The target is a PadR-family transcription regulator, or its N-terminal domain, and the binder is a helical miniprotein of 76 residues. The site spans two helices, a pair of strands and nearby loops.

Target sequence: MAMNDPDAYLKKFQKELSAGTVSLALLAVLAQADAPLYGYLIAKRLERLDGVLSGKQSALYPVLRNLEGAGLLQSHVEPSASGPPRRYYRITETGRDCLRAWTAAWRATRDSVDSVLEGTHS

Starting binder: SLMEKVRELARDNPDDIIFVAEFVLEEAKEDLSEDFIEEVEATLRANFGDDEENEEYIRALIRRLRELLAEAEAAQ

The two are predicted to dock like this:
Amino acid sequence: MAMNDPDAYLKKFQKELSAGTVSLALLAVLAQADAPLYGYLIAKRLERLDGVLSGKQSALYPVLRNLEGAGLLQSHVEPSASGPPRRYYRITETGRDCLRAWTAAWRATRDSVDSVLEGTHS
Amino acid sequence: SLMEKVRELARDNPDDIIFVAEFVLEEAKEDLSEDFIEEVEATLRANFGDDEENEEYIRALIRRLRELLAEAEAAQ
Repeated sequence: MAMNDPDAYLKKFQKELSAGTVSLALLAVLAQADAPLYGYLIAKRLERLDGVLSGKQSALYPVLRNLEGAGLLQSHVEPSASGPPRRYYRITETGRDCLRAWTAAWRATRDSVDSVLEGTHS
Repeated sequence: SLMEKVRELARDNPDDIIFVAEFVLEEAKEDLSEDFIEEVEATLRANFGDDEENEEYIRALIRRLRELLAEAEAAQ
């Protein structure tokens, strides 16, 4: 109900943008990794991307769970020498296929939106 | 605060004690205190303590945190 506040509209927009892009960024992070990553490391890597995680690490677990349920990533628990076990995630082959398709879709959308925005320059 | 972030994570991730514990271990190493460890334990038991596997996990986490605190105090 803070719709008369320009800052509230911007925060809402940023949240919607994050919701539409976080899964893409997450799959890309896992695809670029040389080895499986545990959840905290994924969150830290995503935090460095402005606007992608919407400022809350707590939002990452539902995304990971949904992607694993869809078969785009998988996880396993490993012992840790310095504490309790950690859960590691890796992208699957289906996840890599989706990453390629989603990247193409993102780039097409990006280019289309940018084309419209250029019209507001003058 | 760090403890407020821990409470938020535990509340928002009721099915994933491991994610909360990873945050604690990585973020709290340098600023541990007995009070912080006690609050973490209480928070984890309140949110995850109805499951024997989670209870074992909490005990392992708390043991590790107390080890880290002792190491930090010995290095002063």

On the target, one helix supplies Tyr40 and Lys44, another runs through Gln57 to Arg65, and a loop from Ser82 to Pro85 leads into Arg86 and Arg87. Every structure and binding change here is a computational prediction, unconfirmed by measurement. Each round makes substitutions in the baseline, the best binder so far.

## Round 1: Lys5Met/Glu8Leu

Problem: Is the Lys5Met/Glu8Leu variant predicted to bind more strongly?

Solution: No, it appears comparable, so the baseline stays. Binder position 5 has no lasting contact as Lys or Met. Leu8 gives up the salt bridge and packing that Glu8 has with target Lys56, which suggests that this charge pair is dispensable.

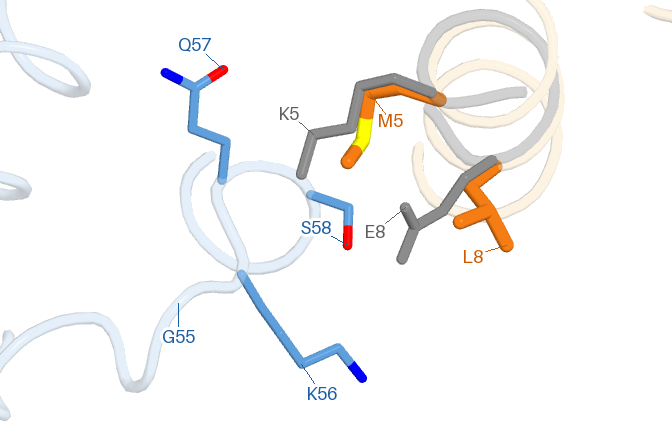
Glu8Leu and Lys5Met near target Lys56, Gln57 and Ser58, with old side chains gray, new ones orange and target residues blue. Throughout, dashed lines are the polar contacts of just the one model drawn; a bond that most other predictions lack is treated as absent in the text.

## Round 2: Leu9Ser/Leu61Trp

Problem: Is Leu9Ser/Leu61Trp worth synthesizing for tighter binding?

Solution: No, it is predicted to bind far worse and is dropped. In the baseline, binder Leu9 rests against target Gln57 and Ser58, and binder Leu61 against target Pro84. The variant has no reliable docked structure. Serine may offer too little nonpolar surface, or tryptophan too much bulk.

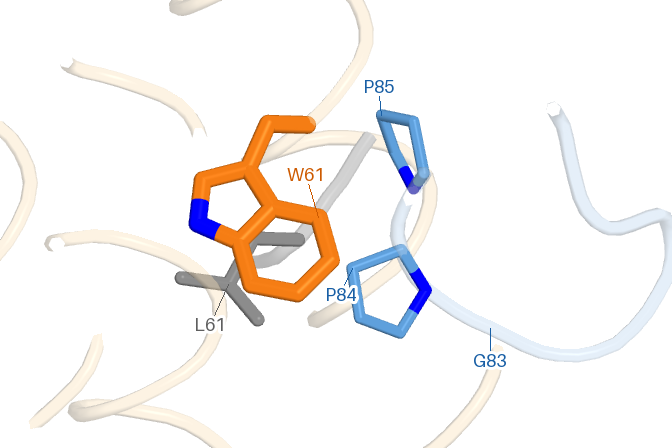
Leu61Trp beside target Gly83, Pro84 and Pro85.

## Round 3: Asp16Gly/Leu25Tyr

Problem: Which way does affinity move with Asp16Gly/Leu25Tyr?

Solution: Sharply upward in the prediction, making this the new baseline. Where binder Leu25 meets only target Pro84, Tyr25 lies along Ser82, Gly83 and Pro84 and hydrogen bonds to the Ser82 backbone. A flat ring with a polar tip suits such an exposed loop.

Binder Gly16 only grazes target Tyr61, which Asp16 leaned on, while binder Asn13 gains contact with target Ala59 and a hydrogen bond to the Leu60 backbone. Glycine may let the binder's loop settle closer, but either substitution could account for the gain.

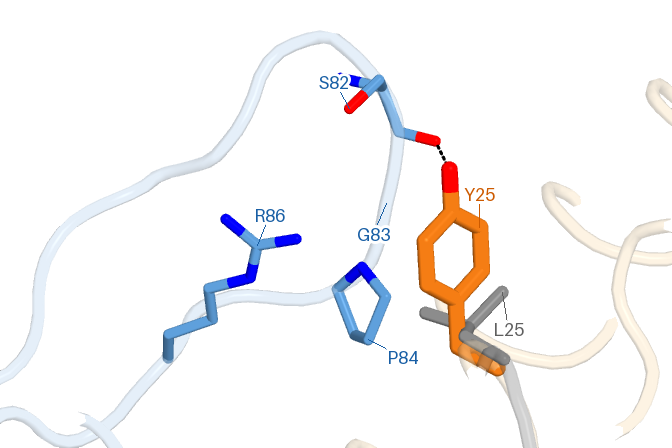
Leu25Tyr with target Ser82, Gly83, Pro84 and Arg86.

## Round 4: Ala21Tyr/Tyr57Asp

Problem: In what direction, if any, would Ala21Tyr/Tyr57Asp move binding?

Solution: Steeply downward, by prediction, so the baseline holds. Binder Ala21 normally touches target Pro84, while binder Tyr57 covers target Pro85 and hydrogen bonds to its backbone. The variant cannot be placed with confidence. A ring at 21 may crowd the loop, and aspartate is probably a poor partner for proline.

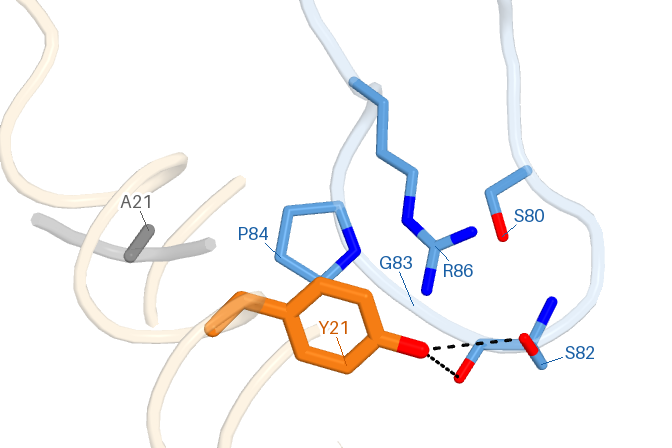
Ala21Tyr near target Ser82, Gly83, Pro84 and Arg86.

## Round 5: Lys5Ser/Tyr25Gln

Problem: Does Lys5Ser/Tyr25Gln make the binder less effective?

Solution: No, it is predicted to be about equally effective, and the baseline is unchanged. Binder Ser5 loses the faint contact of Lys5 with target Gln57 and Ser58. Binder Gln25 merely brushes the target loop and lacks the hydrogen bond to Ser82. Tyr25 therefore seems replaceable, hinting that Gly16 contributes to the gain in round 3.

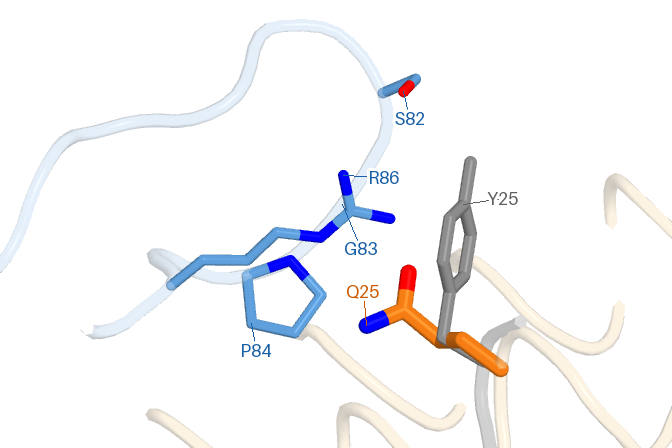
Tyr25Gln with target Ser82, Gly83, Pro84 and Arg86.

## Round 6: Phe19Tyr/Asp35Glu

Problem: Does Phe19Tyr/Asp35Glu help the binder stick to the target?

Solution: Yes, predicted binding improves, and both substitutions join the baseline. Binder Phe19 nestles among target Gly39, Ala43, Leu60 and Tyr61. Tyr19 keeps these contacts except Ala43, and its hydroxyl allows a hydrogen bond to the target's Gln57 backbone. Binder position 35 has no stable contact either way, so the new bond is a plausible but unproven explanation.

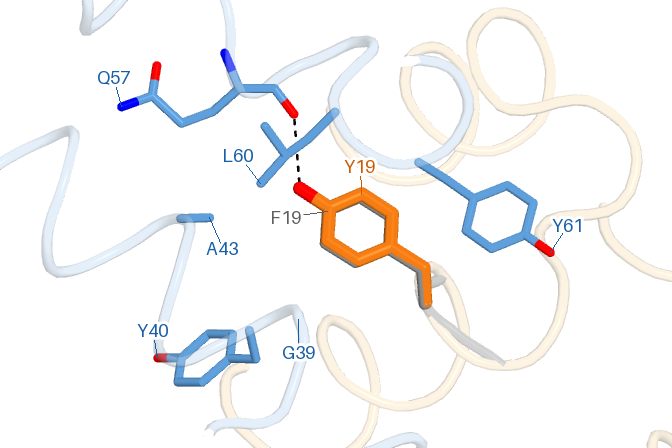
Phe19Tyr among target Gly39, Ala43, Gln57, Leu60 and Tyr61.

## Round 7: Tyr19Phe/Glu38Asp

Problem: Is the Tyr19Phe/Glu38Asp variant expected to bind more strongly?

Solution: No, it looks comparable, and the baseline keeps Tyr19. Binder Phe19 loses the bond to target Gln57 but regains Ala43, and binder Asp12 picks up a hydrogen bond to target Ser58. Binder position 38 stays off the interface. The hydroxyl at 19 may matter less than the ring.

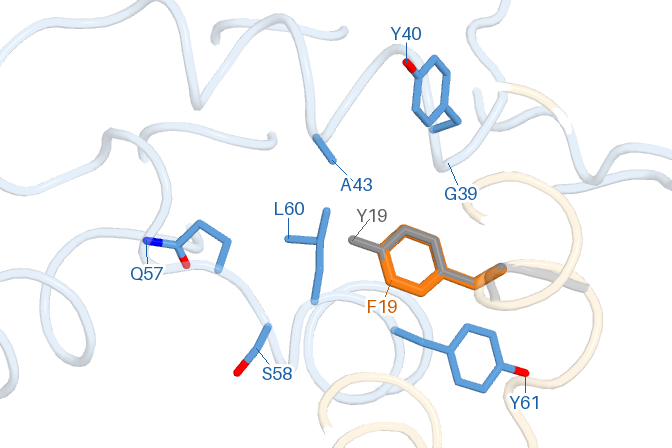
Tyr19Phe among target Gly39, Ala43, Gln57, Leu60 and Tyr61.

## Round 8: Leu9Phe/Glu30Gly

Problem: Is Leu9Phe/Glu30Gly worth making if the goal is tighter binding?

Solution: No, predicted binding is worse, so it is set aside. Binder Leu9 contacts target Ser58, and Phe9 reaches Gln57 as well. However, binder Asp12 and Asn13 both lose target Ala59, so the larger ring may displace its neighbors. Binder position 30 has no lasting target contact, though glycine could loosen its loop.

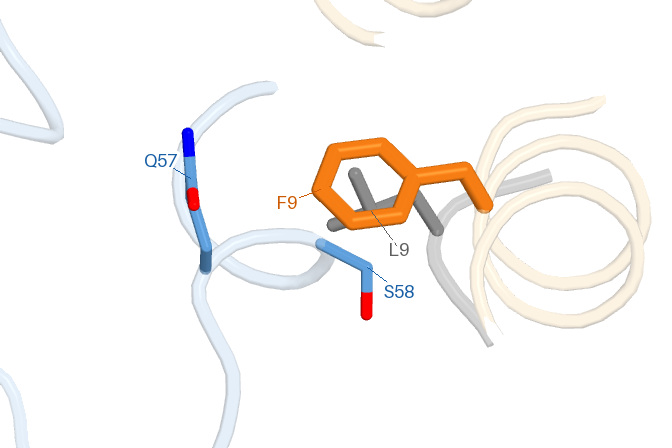
Leu9Phe beside target Gln57 and Ser58.

## Round 9: Tyr19Phe/Val40Ile

Problem: Which direction does affinity take with Tyr19Phe/Val40Ile?

Solution: Downward in the prediction, leaving the baseline in place. Binder Phe19 again trades the bond to target Gln57 for contact with Ala43, and binder Asn13 loses target Pro62. Binder position 40 is off the interface as Val or Ile. Since Phe19 is tolerated in round 7, Ile40 may act through the binder's fold, but the contacts do not settle this.

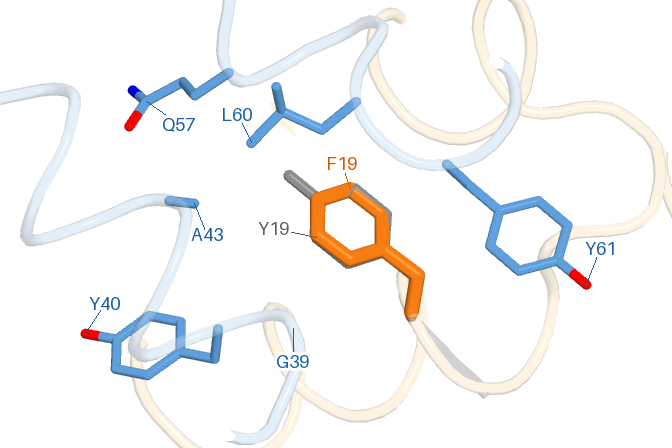
Tyr19Phe with target Gly39, Tyr40, Ala43, Gln57, Leu60 and Tyr61.

## Round 10: Tyr25Ser/Glu26Asp

Problem: How, if at all, would Tyr25Ser/Glu26Asp shift binding?

Solution: It is predicted to fall a long way, and neither substitution is kept. Besides removing binder Tyr25 from the target loop, this shortens binder Glu26, which hydrogen bonds to target Tyr38, rests on Tyr38 and Tyr40, and forms a salt bridge with Arg86. No dependable complex emerges. Aspartate may keep the charge without the reach, although Ser25 could also be responsible.

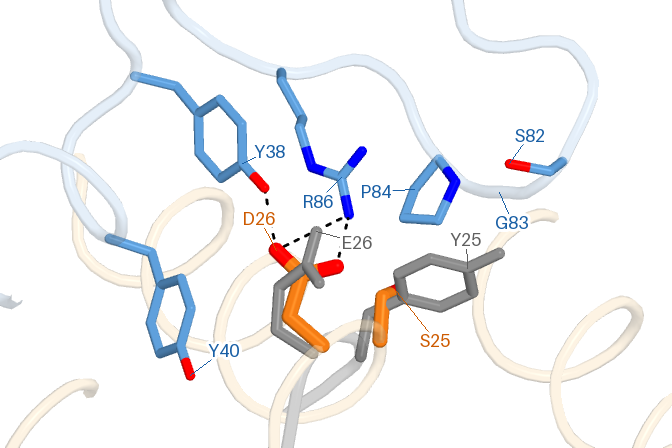
Glu26Asp and Tyr25Ser with target Tyr38, Tyr40, Pro84 and Arg86.

## Round 11: Leu9Phe/Ala42Glu

Problem: Does Leu9Phe/Ala42Glu render the binder less effective?

Solution: Yes, it is modelled as less effective, and the baseline stands. Binder Phe9 again adds target Gln57 to Ser58, while binder position 42 stays clear of the target. Binder Asp12 and Asn13 again lose target Ala59, and Asn13 also loses its bond to the Leu60 backbone. The repeat points toward Phe9 as the disturbance.

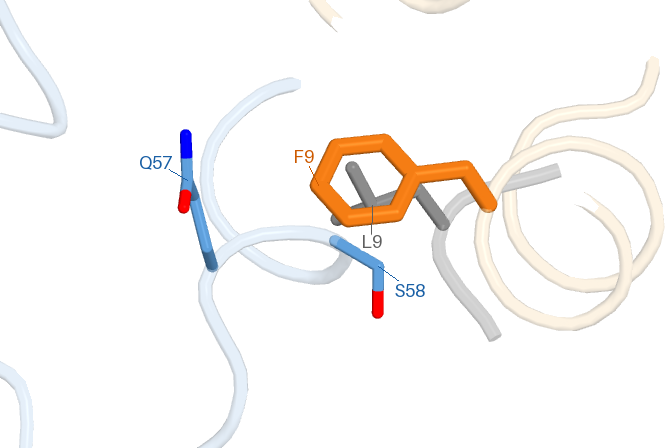
Leu9Phe next to target Gln57 and Ser58.

## Round 12: Lys5Tyr/Glu22Ile

Problem: Does the binder hold on better with Lys5Tyr/Glu22Ile?

Solution: No, predicted binding is far worse, so the pair is discarded. Binder Lys5 has no stable contact, but binder Glu22 sits against target Tyr38 and Arg86 and hydrogen bonds to the backbones of Gly39, Tyr40 and Arg87. The variant's placement is uncertain. Isoleucine's side chain cannot make those bonds, and position 5 accepts Met and Ser, so Ile22 is the likelier cause.

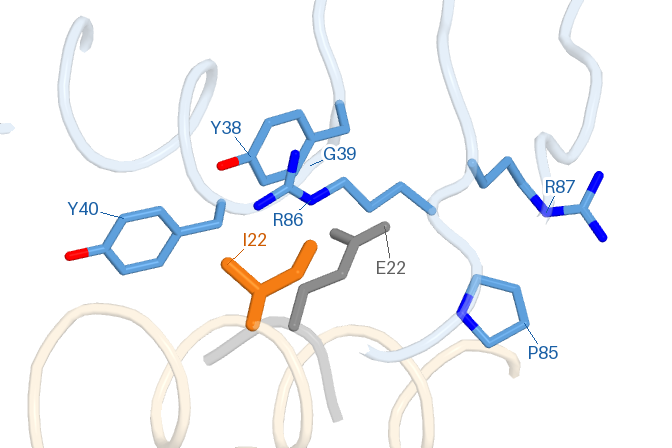
Glu22Ile, with the variant overlaid on the baseline's pose, near target Tyr38, Gly39, Tyr40, Arg86 and Arg87.

## Round 13: Ala21Leu/Tyr57Met

Problem: Is the Ala21Leu/Tyr57Met variant predicted to bind more tightly?

Solution: Yes, it appears tighter and becomes the baseline. Binder Leu21 makes full contact with target Pro84, which Ala21 only skims. Binder Met57 keeps target Pro85, giving up the contact of Tyr57 with Pro84 and its backbone hydrogen bond. Binder Ile18 also gains target Pro85. Compared with the Tyr and Asp of round 4, medium-sized nonpolar side chains seem to fit these prolines better, though the two share the credit.

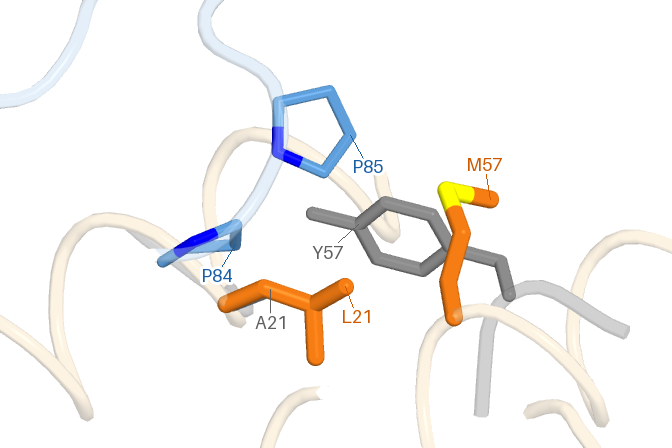
Tyr57Met and Ala21Leu against target Pro84 and Pro85.

## Round 14: Asn13Glu/Leu61Asp

Problem: Would Asn13Glu/Leu61Asp be worth synthesizing for stronger binding?

Solution: No, it is expected to bind far worse, and the baseline remains. Binder Asn13 hydrogen bonds to the backbones of target Ser58, Leu60 and Tyr61, while binder Leu61 now only grazes target Pro84. The variant has no trustworthy binding mode. Glutamate is longer and lacks asparagine's side-chain hydrogen bond donor, and a charge at 61 may upset the binder's own packing.

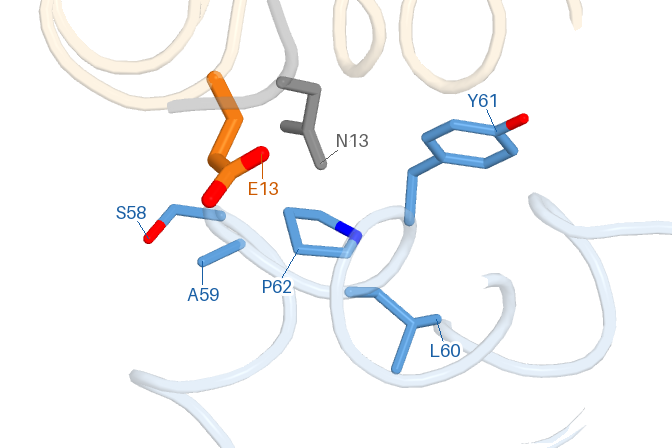
Asn13Glu, with the variant overlaid on the baseline's pose, near target Ser58, Ala59, Leu60 and Tyr61.

## Round 15: Asp12Phe/Ile18Tyr

Problem: Where does affinity go with Asp12Phe/Ile18Tyr?

Solution: Far downward in the prediction, so neither is carried forward. Binder Phe12 touches target Ser58 and Pro62, losing the Ser58 hydrogen bond and Ala59 contact of Asp12. Binder Tyr18 retains target Val77 and Arg87, but not the contacts of Ile18 with Pro85 and Arg86. The binder shifts, and its Asn13 loses bonds to the target's Ser58 and Leu60 backbones. One or both rings may be too bulky.

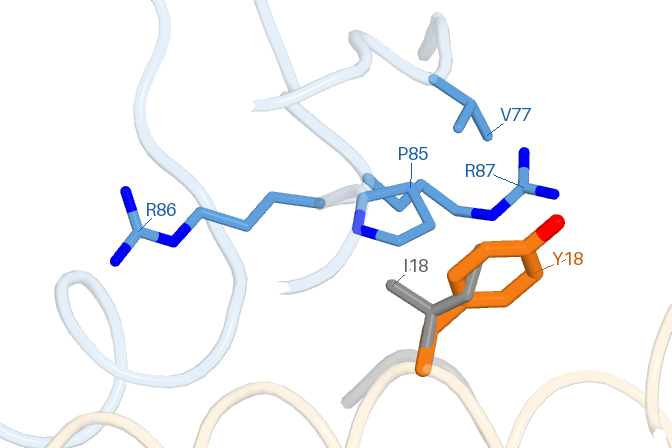
Ile18Tyr with target Val77, Pro85, Arg86 and Arg87.

## Round 16: Leu9Phe/Tyr19Asp

Problem: In what direction, if any, does Leu9Phe/Tyr19Asp push binding?

Solution: Strongly downward, as computed, and the baseline is retained. Binder Asp19 keeps only target Tyr61, losing Gly39, Ala43, Leu60 and the bond to Gln57. Binder Phe9 adds target Tyr61 to Ser58, while binder Asp12 lets go of Ser58. A short, charged side chain probably cannot fill the space the ring leaves.

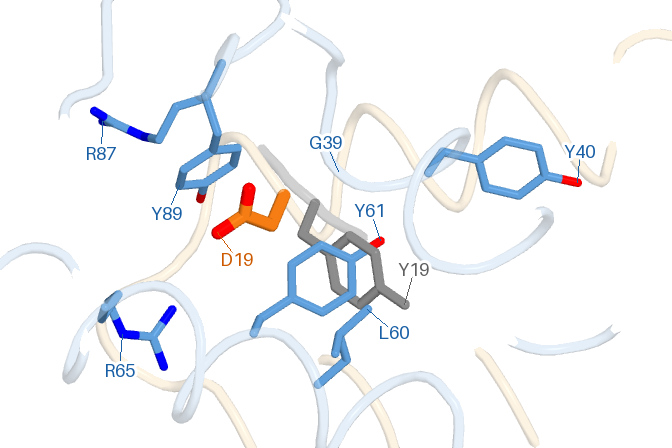
Tyr19Asp near target Gly39, Tyr40, Leu60 and Tyr61.

## Round 17: Tyr19Asp/Glu38Asp

Problem: Does Tyr19Asp/Glu38Asp leave the binder less effective?

Solution: Yes, much less effective by prediction, and it is dropped. Binder Asp19 holds target Tyr61 and hydrogen bonds to Tyr89, but loses the ring's other contacts. Binder position 38 stays off the interface, and Asp there is tolerated alongside Phe19 in round 7, so Asp19 is very likely the cause.

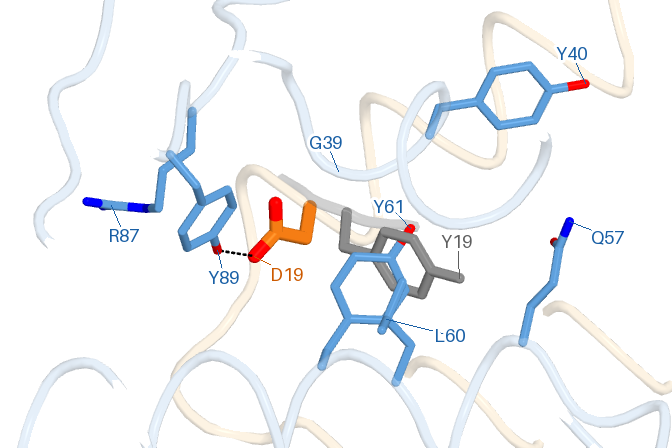
Tyr19Asp near target Gly39, Gln57, Leu60, Tyr61 and Tyr89.

## What this target wants

The best design comes from round 13 and carries Asp16Gly/Phe19Tyr/Ala21Leu/Leu25Tyr/Asp35Glu/Tyr57Met. It is predicted to bind far better than the starting design, with a confidently modelled interface.

Final binder: SLMEKVRELARDNPDGIIYVLEFVYEEAKEDLSEEFIEEVEATLRANFGDDEENEEMIRALIRRLRELLAEAEAAQ

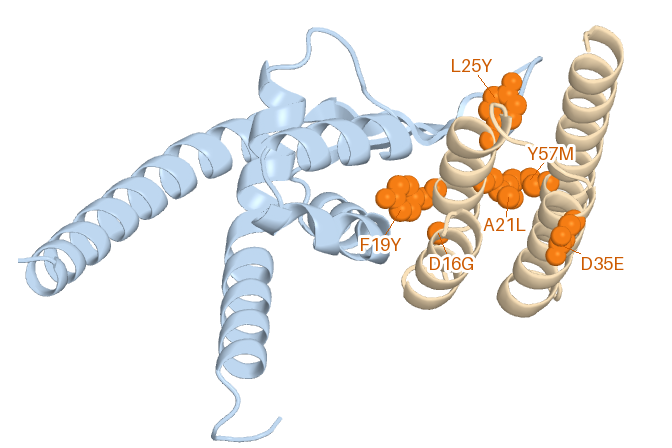
The final complex, with the target pale blue, the binder pale orange and side chains that differ from the start as orange spheres.

The predictions favor an interface centered on the binder's second helix. Position 19 needs an aromatic ring, Tyr or Phe, against target Gly39, Leu60 and Tyr61. Binder Glu22 meets the target's backbone, and Glu26 and Glu27 pair with target Arg86 and Lys44, although Glu27 is never varied.

Around the target's Pro84 and Pro85, the predictions favor moderate nonpolar side chains at binder positions 18, 21 and 57, with Tyr or Gln at 25. Near target Ser58 to Tyr61, they favor keeping binder Leu9, Asp12, Asn13 and Gly16. Binder position 5 and the salt bridge from Glu8 appear flexible.

Most individual effects are inferred from paired substitutions, and the clearest thing to avoid is Asp at binder position 19. The predictions also argue against large rings at 9, 12, 18, 21 or 61, acidic residues at 13, 57 or 61, and replacing Glu22 with a nonpolar residue or Glu26 with a shorter one.